The target is a thiol:disulfide interchange protein from an Alphaproteobacteria bacterium. Its binding site combines helical and loop residues around the cysteine pair typical of this family.

Target sequence: MKKWQFVLAGALVSLNAFAAPMTIDVKTLPMDLSFERVKGDGSRNMYLFCDLDCSHCQRTESFLHSLDNVKIHTFVMPVASYHPDAPRKTNAIWCSEDKVKAWQEWYDMRALPADAKDCAAPLEKIDEYAHGQGIYLPAVIFEDGTTYTAEDFIYATRTPEMLKSLLDEHSAKKK

Starting binder, a 66-residue minibinder: MDFKGLSYDEFIKAFAEFIKDLGFNIDDKEDLDFIYNFLKPNYKNVGGDLDNIEKVYEEVLEVLKQ

Structure prediction before any mutation:
């Protein structure tokens, strides 16, 4: 009974809200529900969960030009309770002839393709995966599974240099 | 961000400055929820009583509206 106090040492108070990111197994990602943008040799992977109307996602999108040698996988996840028109806009982009071009034109010019008639983006499936993993928007996942969601994302990715440093740190493979 | 060692009034002001530096729009419901979610663990970390969290949040918002 006197030794169990060393077992209680393992219940140390976690760091503040910004100290420890969560980890997700990247093998579980439903990759068929995403679209991919390749920079340079595409040797690394980064995964984004974003609502196109979230200003913090818009800021992060503006930083992507500073990244190189990475595949950027985007899971579209509009949050209608904050952005009532985001699901319609997201569906138009997803169902367009070129999702990547339409997504980029939204950020560059606020341009949207026509609303789709016979196509629906898999928004419910994306939402079910994200919430099942504890992912809240906005979010980034790196190749080693290191994940920043919601407030942690906003704080950790405030500058292009911070985003690049996280990508560099969390894309090195362990032997 | 570390707020340890601050008085209550110092904490309110320092936290409000931190939020200002992040550039949140207090007229945006999504950003208001982000501010609340930032506040809660940081107030707890400095020994704050979460039973008072709603009052603390209102005081932070009042500073941000100035």
């Amino acid at each position: 009974m006197k030794k169990w106090q060393f077992v209680l040492a393992g219940a140390l108070v976690s760091l503040n809200a910004f100290a420890a990111p969560m980890t997700i197994d990247v093998k579980t990602l439903p990759m068929d529900l995403s679209f991919e943008r390749v920079k340079g040799d595409g040797s690394r992977n980064m995964y984004l969960f974003c609502d196109l109307d979230c200003s913090h996602c818009q800021r992060t999108e503006s930083f992507l030009h500073s990244l190189d040698n990475v595949k950027i996988h985007t899971f579209v996840m509009p949050v209608a309770s904050y952005h009532p028109d985001a699901p319609r806009k997201t569906n138009a982009i997803w169902c367009s002839e070129d999702k990547v071009k339409a997504w980029q034109e939204w950020y560059d010019m606020r341009a949207l393709p026509a609303d789709a008639k016979d196509c629906a983006a898999p928004l419910e499936k994306i939402d079910e995966y994200a919430h099942g993993q504890g992912i809240y928007l906005p979010a980034v996942i790196f190749e080693d599974g290191t994940t920043y969601t919601a407030e942690d994302f906003i704080y950790a990715t405030r500058t292009p240099e911070m985003l690049k440093s996280l990508l560099d740190e969390h894309s090195a493979k362990k032997k | 961000m570390d707020f340890k060692g601050l008085s209550y009034d110092e904490f309110i002001k320092a936290f409000a400055e931190f939020i200002k530096d992040l550039g949140f729009n207090i007229d945006d419901k999504e950003d208001l929820d982000f501010i609340y979610n930032f506040l809660k663990p940081n107030y707890k970390n400095v020994g704050g009583d979460l039973d008072n969290i709603e009052k603390v949040y209102e005081e932070v918002l009042e500073v941000l509206k100035q």

All structures and binding effects described here were computed, and none was measured.

The starting binder met target Y155 and R158 with its first helix, and target H56 and I154 with the following loop. Its second helix ran from target Y82 and H83, past H56 and P138, to E151, I154 and Y155. Each trial altered the binder and was compared with the template, the best design up to that point.

## Trial 1: L22A, N37A

Binder L22, in helix 1, had rested against target R158, while N37, in helix 2, hydrogen-bonded to target E151. With both shortened to alanine, the variant ranked far lower and had no reliable pose. Lost packing or the lost hydrogen bond could have been responsible.

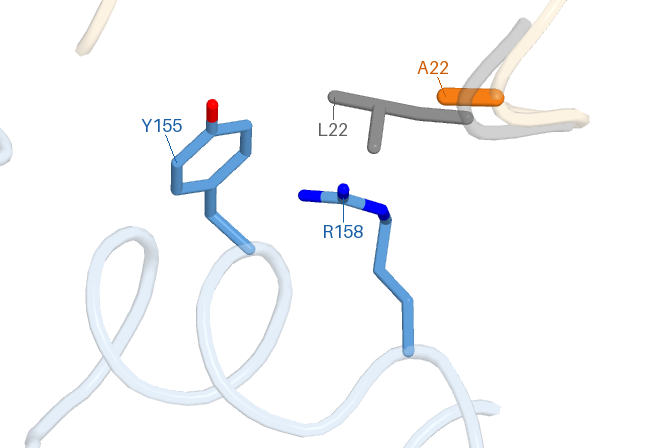
L22A near target Y155 and R158, overlaid on the template's pose, with old side chains gray, new ones orange and target residues blue. These views use one predicted model apiece and draw its polar contacts as dashes; the discussion ignores those that don't recur across predictions.

## Trial 2: D21E, N37A, N42D

N37A again removed the amide bonded to target E151, this time alongside substitutions at D21 (helix 1) and N42 (helix 2), neither a stable contact. The combination came out behind in the prediction. Its placement was too uncertain for contacts to explain why.

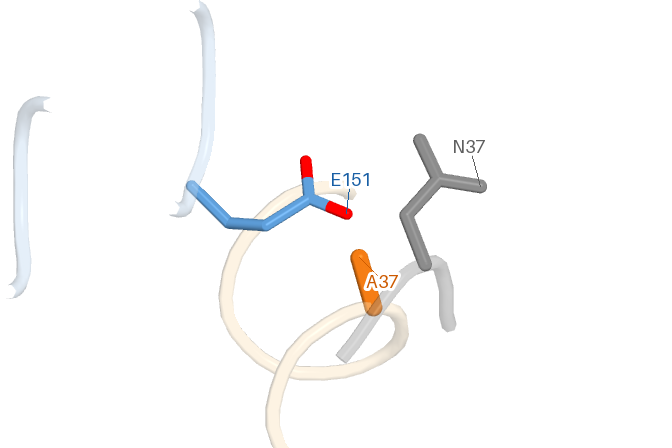
N37A beside target E151.

## Trial 3: E30M, N37A

Here N37A accompanied a substitution at helix 2 residue E30, which had lain against target Y82 and hydrogen-bonded to H83. The pair was predicted to boost binding and became the template.

In a shifted pose, M30 nestled among target C54, V79, Y82 and H83, and A37 still touched E151. Binder D28 gained a hydrogen bond to target H83, and D31 one to S55. Flexible, nonpolar methionine probably suited this pocket better than a carboxylate, although it was not tested alone.

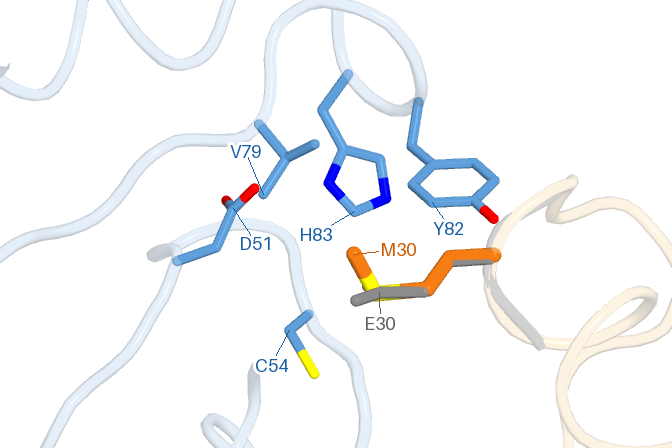
E30M among target C54, V79, Y82 and H83, with the old binder overlaid on the new pose.

## Trial 4: K4Y, F18M

Loop residue K4 had no lasting target contact, whereas F18, in helix 1, leaned on target Y155. This variant ranked lower. Y4 reached target L8, but M18 left Y155, and binder F34 and A37 slipped off target E151. The ring at position 18 may have helped hold the pose.

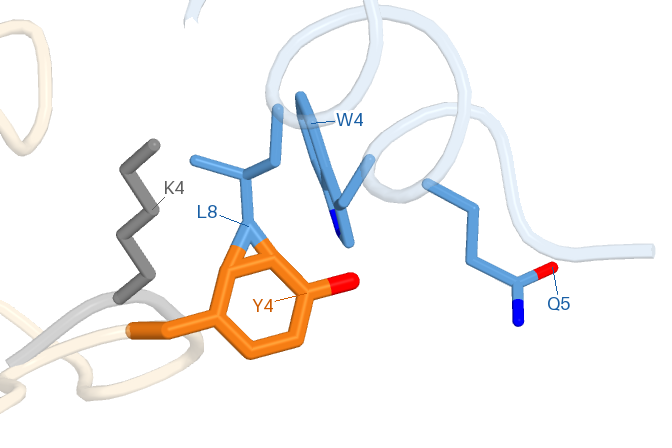
K4Y near target W4, Q5 and L8, with the old binder overlaid on the new pose.

## Trial 5: K29E, F38G

In helix 2, K29 had touched target Y82, and F38 had covered target E151 and I154. Replacing them was predicted to diminish binding. The binder moved, with E29 still against Y82 and G38 only grazing Y155. Glycine probably left a gap and may have loosened the helix.

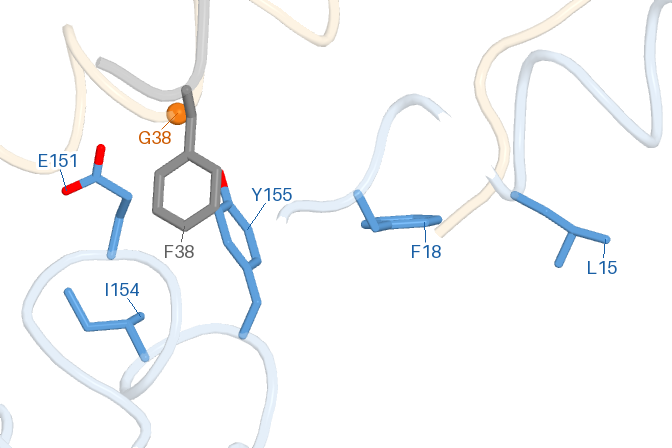
F38G near target E151, I154 and Y155.

## Trial 6: D33Y, F38N

Helix 2 residue D33, which packed against and hydrogen-bonded to target Y82, became tyrosine, and F38, over target E151 and I154, became asparagine. The result fell far behind in the prediction, without a dependable pose. Plausibly, tyrosine could not reproduce the carboxylate's hydrogen bond, or asparagine was too small and polar to cover I154.

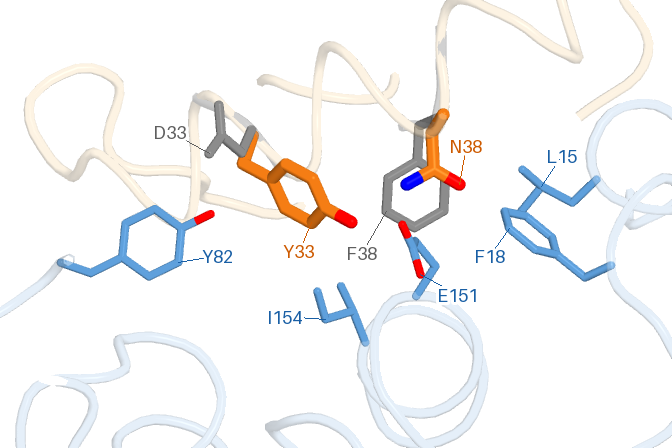
F38N and D33Y near target Y82, E151 and I154, overlaid on the template's pose.

## Trial 7: D21E, L22V

Binder D21 had no regular partner on the target, while L22 touched target R158 and hydrogen-bonded through its backbone to R59. The variant ranked higher and was carried forward. Although the pose shifted, V22 kept both interactions and E21 gained none, so the contacts did not explain the improvement.

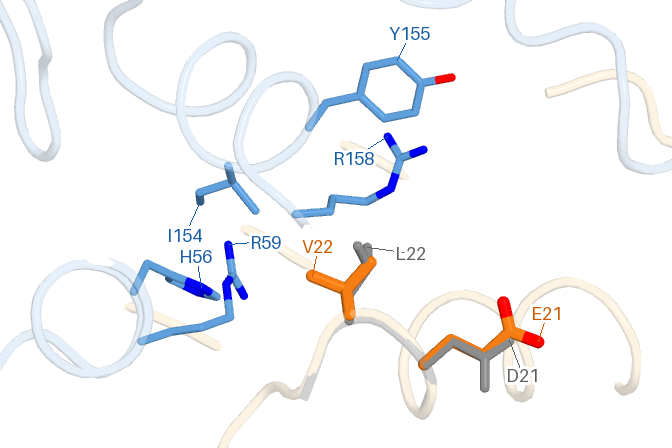
L22V and D21E near target R59, I154 and R158.

## Trial 8: F3L, K4H, M30K

Loop residues F3 and K4 had no persistent target contacts, and M30 occupied the pocket of target C54, V79, Y82 and H83. Together, the substitutions were predicted to diminish binding sharply, and no trustworthy pose emerged. Burying a charged lysine was a likely cost, though the loop changes may have contributed.

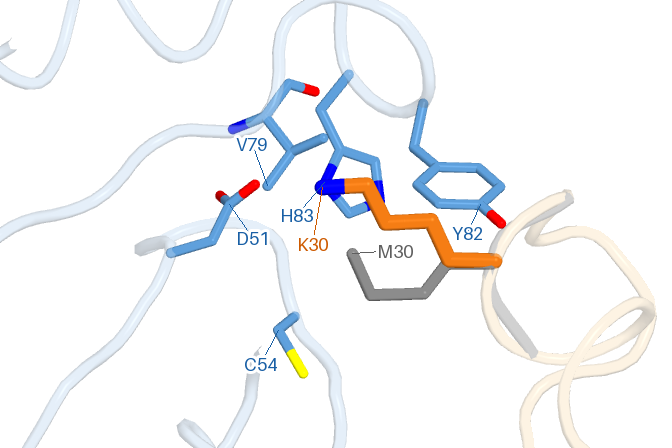
M30K among target C54, V79, Y82 and H83, overlaid on the template's pose.

## Trial 9: L6A, D28N

Of these loop residues, L6 made no stable target contact and D28 hydrogen-bonded to target H83. The variant ranked much lower and could not be placed reliably. Neutral asparagine may have been a poorer partner for the histidine, or shortening L6 may have disturbed the binder's fold.

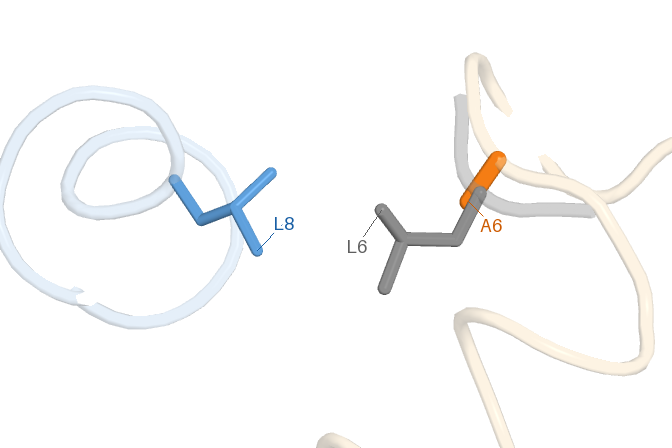
L6A near target L8, overlaid on the template's pose.

## Trial 10: M1Q, D2I, F34L

At the binder's N-terminus, M1 had a backbone hydrogen bond with target S14, which D2 also touched. F34, in helix 2, spanned target P138, A150, E151 and I154. This set came out far behind in the prediction.

The S14 contacts vanished, I2 merely brushed target V13, and A37 left target E151 as the pose changed. L34 retained only A150 and I154, suggesting that leucine could not replace the broad ring.

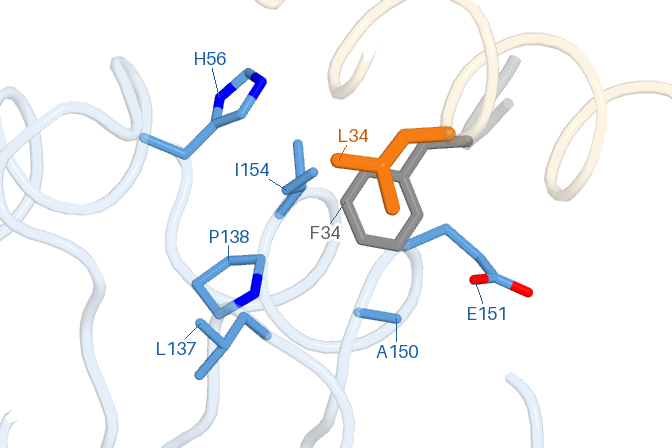
F34L among target P138, A150, E151 and I154.

## Trial 11: K13M, F18L

In helix 1, K13 had no consistent target contact and F18 lay against target Y155. A large loss of binding was predicted for the pair. L18 still reached Y155, but the binder shifted, parting D28 from target H83, F34 from E151 and F38 from I154. As in trial 4, a nonaromatic residue at position 18 may have seated the binder less well.

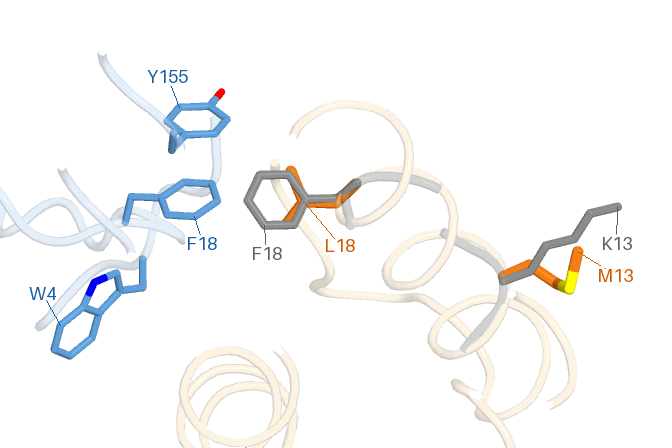
F18L and K13M near target W4, F18 and Y155.

## Trial 12: F18W, F38M, N42D

Binder F18 had rested on target Y155, F38 had contacted target F18, E151, I154 and Y155, and N42 had skimmed target A17. The variant came out ahead in the prediction and became the template.

In the adjusted pose, W18 reached both Y155 and R158, M38 kept E151, I154 and Y155, and D42 grazed Y155. V22 lost its backbone bond to target R59, and A37 its contact with E151. The larger indole, well suited to tyrosine and arginine neighbours, may have outweighed these losses, but no substitution was isolated.

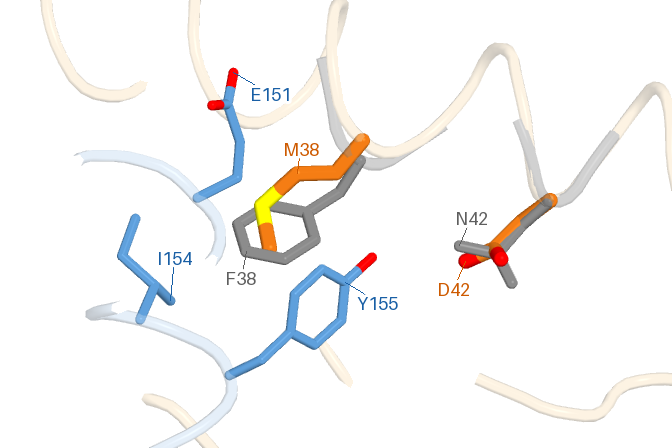
F38M and N42D near target E151, I154 and Y155, with the old binder overlaid on the new pose.

## Trial 13: M30E, M38F

M30, in the pocket by target C54 and V79, and M38, against target E151, I154 and Y155, reverted to their starting identities. The design ranked far lower and lacked a credible pose. Because F38 had served in earlier templates, returning a charge to the pocket seemed the likelier cause.

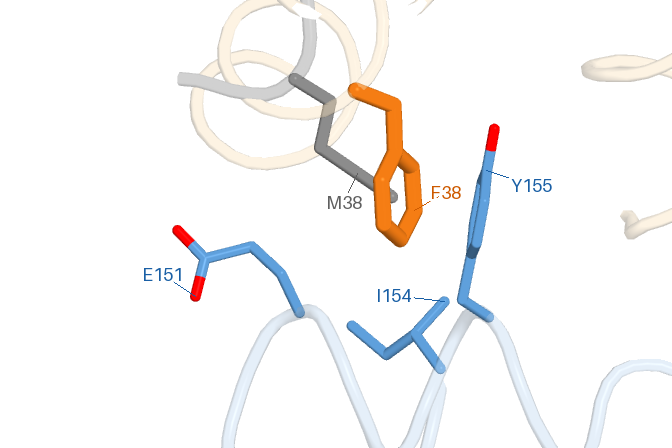
M38F near target E151, I154 and Y155.

## Trial 14: G23V, D31E, F34H

Loop residue G23 had grazed target S55, and helix 2 residue D31 had hydrogen-bonded to S55 and H56. F34 had lain among target H56, P138, A150, E151 and I154. The substitutions were predicted to diminish binding greatly.

V23 made no lasting contact, and E31 kept only the H56 hydrogen bond. H34 bonded to target E151 and the L137 backbone but left H56 and P138. In the shifted pose, binder F24 traded target H56 and I154 for R59, while V22 gained I154 and A37 regained E151. The new interactions apparently did not compensate for the lost aromatic packing.

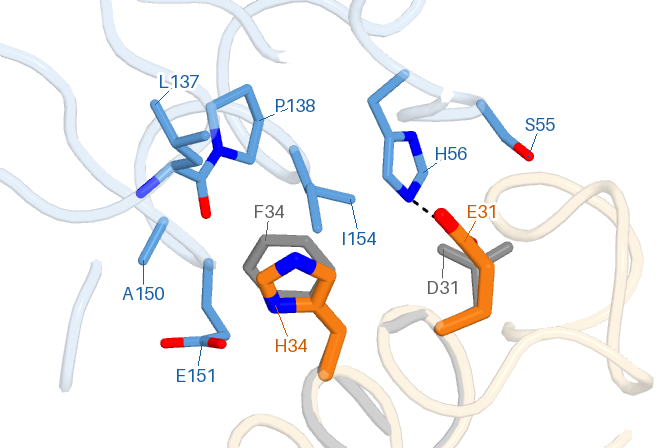
F34H and D31E near target S55, H56, L137 and E151, with the old binder overlaid on the new pose.

## Trial 15: G23T, M30V, D33L

G23 had sat at the edge of target S55, M30 had filled its pocket, and D33 had hydrogen-bonded to target Y82. The prediction put this variant far behind, with its pose unresolved. Valine may have been too short for the pocket, leucine's side chain could not hydrogen-bond, and threonine may have strained the loop.

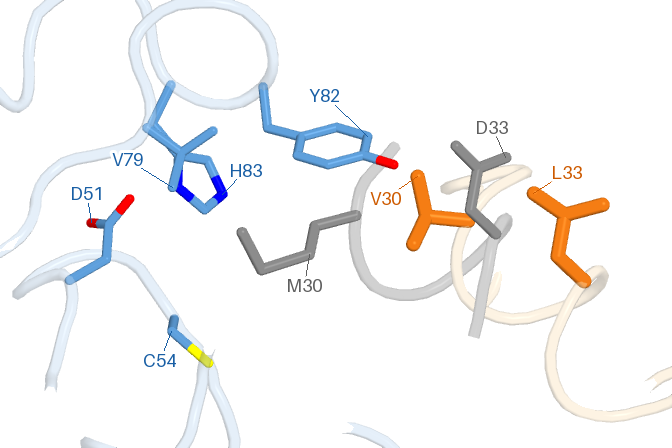
M30V and D33L near target C54, V79, Y82 and H83, overlaid on the template's pose.

## Trial 16: G23E, D28M

Both substitutions fell in the loop between the helices, where G23 brushed target S55 and D28 bonded to target H83. The variant ranked much lower and yielded no reliable pose. Losing either glycine's backbone freedom or the aspartate's hydrogen bond could have accounted for this.

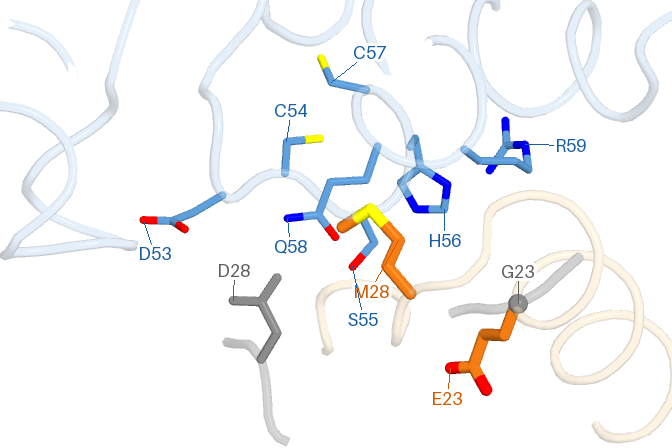
D28M and G23E near target C54, S55, H56 and R59, overlaid on the template's pose.

## What the predictions favor

The best design came from trial 12 and carried F18W, D21E, L22V, E30M, N37A, F38M and N42D. It ranked far higher than the start, with a confidently predicted interface.

Final sequence: MDFKGLSYDEFIKAFAEWIKEVGFNIDDKMDLDFIYAMLKPDYKNVGGDLDNIEKVYEEVLEVLKQ

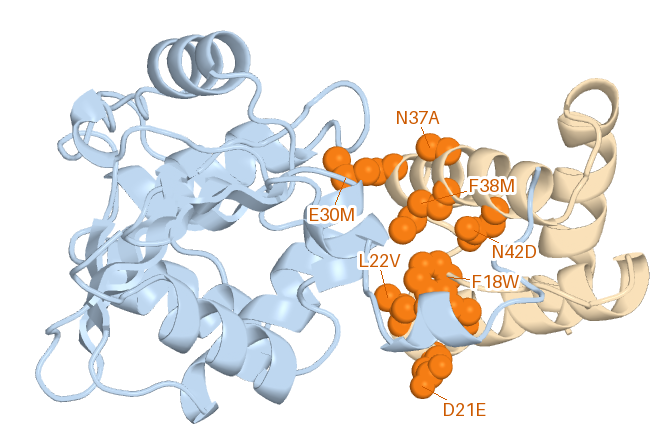
The final complex, with the target pale blue, the binder pale orange and side chains that differ from the start as orange spheres.

Since substitutions were always combined, the preferences at single positions are inferences. The predictions favor a long, uncharged side chain at binder position 30, as methionine provided among target C54, V79, Y82 and H83. They favor an aromatic residue at 18 against target Y155, phenylalanine at 34 across P138, A150, E151 and I154, and a sizeable nonpolar residue at 38 over I154. Binder V22 on target R158, F24 on H56 and I154, and K29 on Y82 complete the packing.

Among the polar contacts, they favor aspartates at binder positions 28, 31 and 33, facing target H83, S55/H56 and Y82, respectively. They disfavor combinations that replace these aspartates or G23, remove the ring at 18, swap out F34, leave a very small or polar residue at 38, or put a charged or short side chain at 30.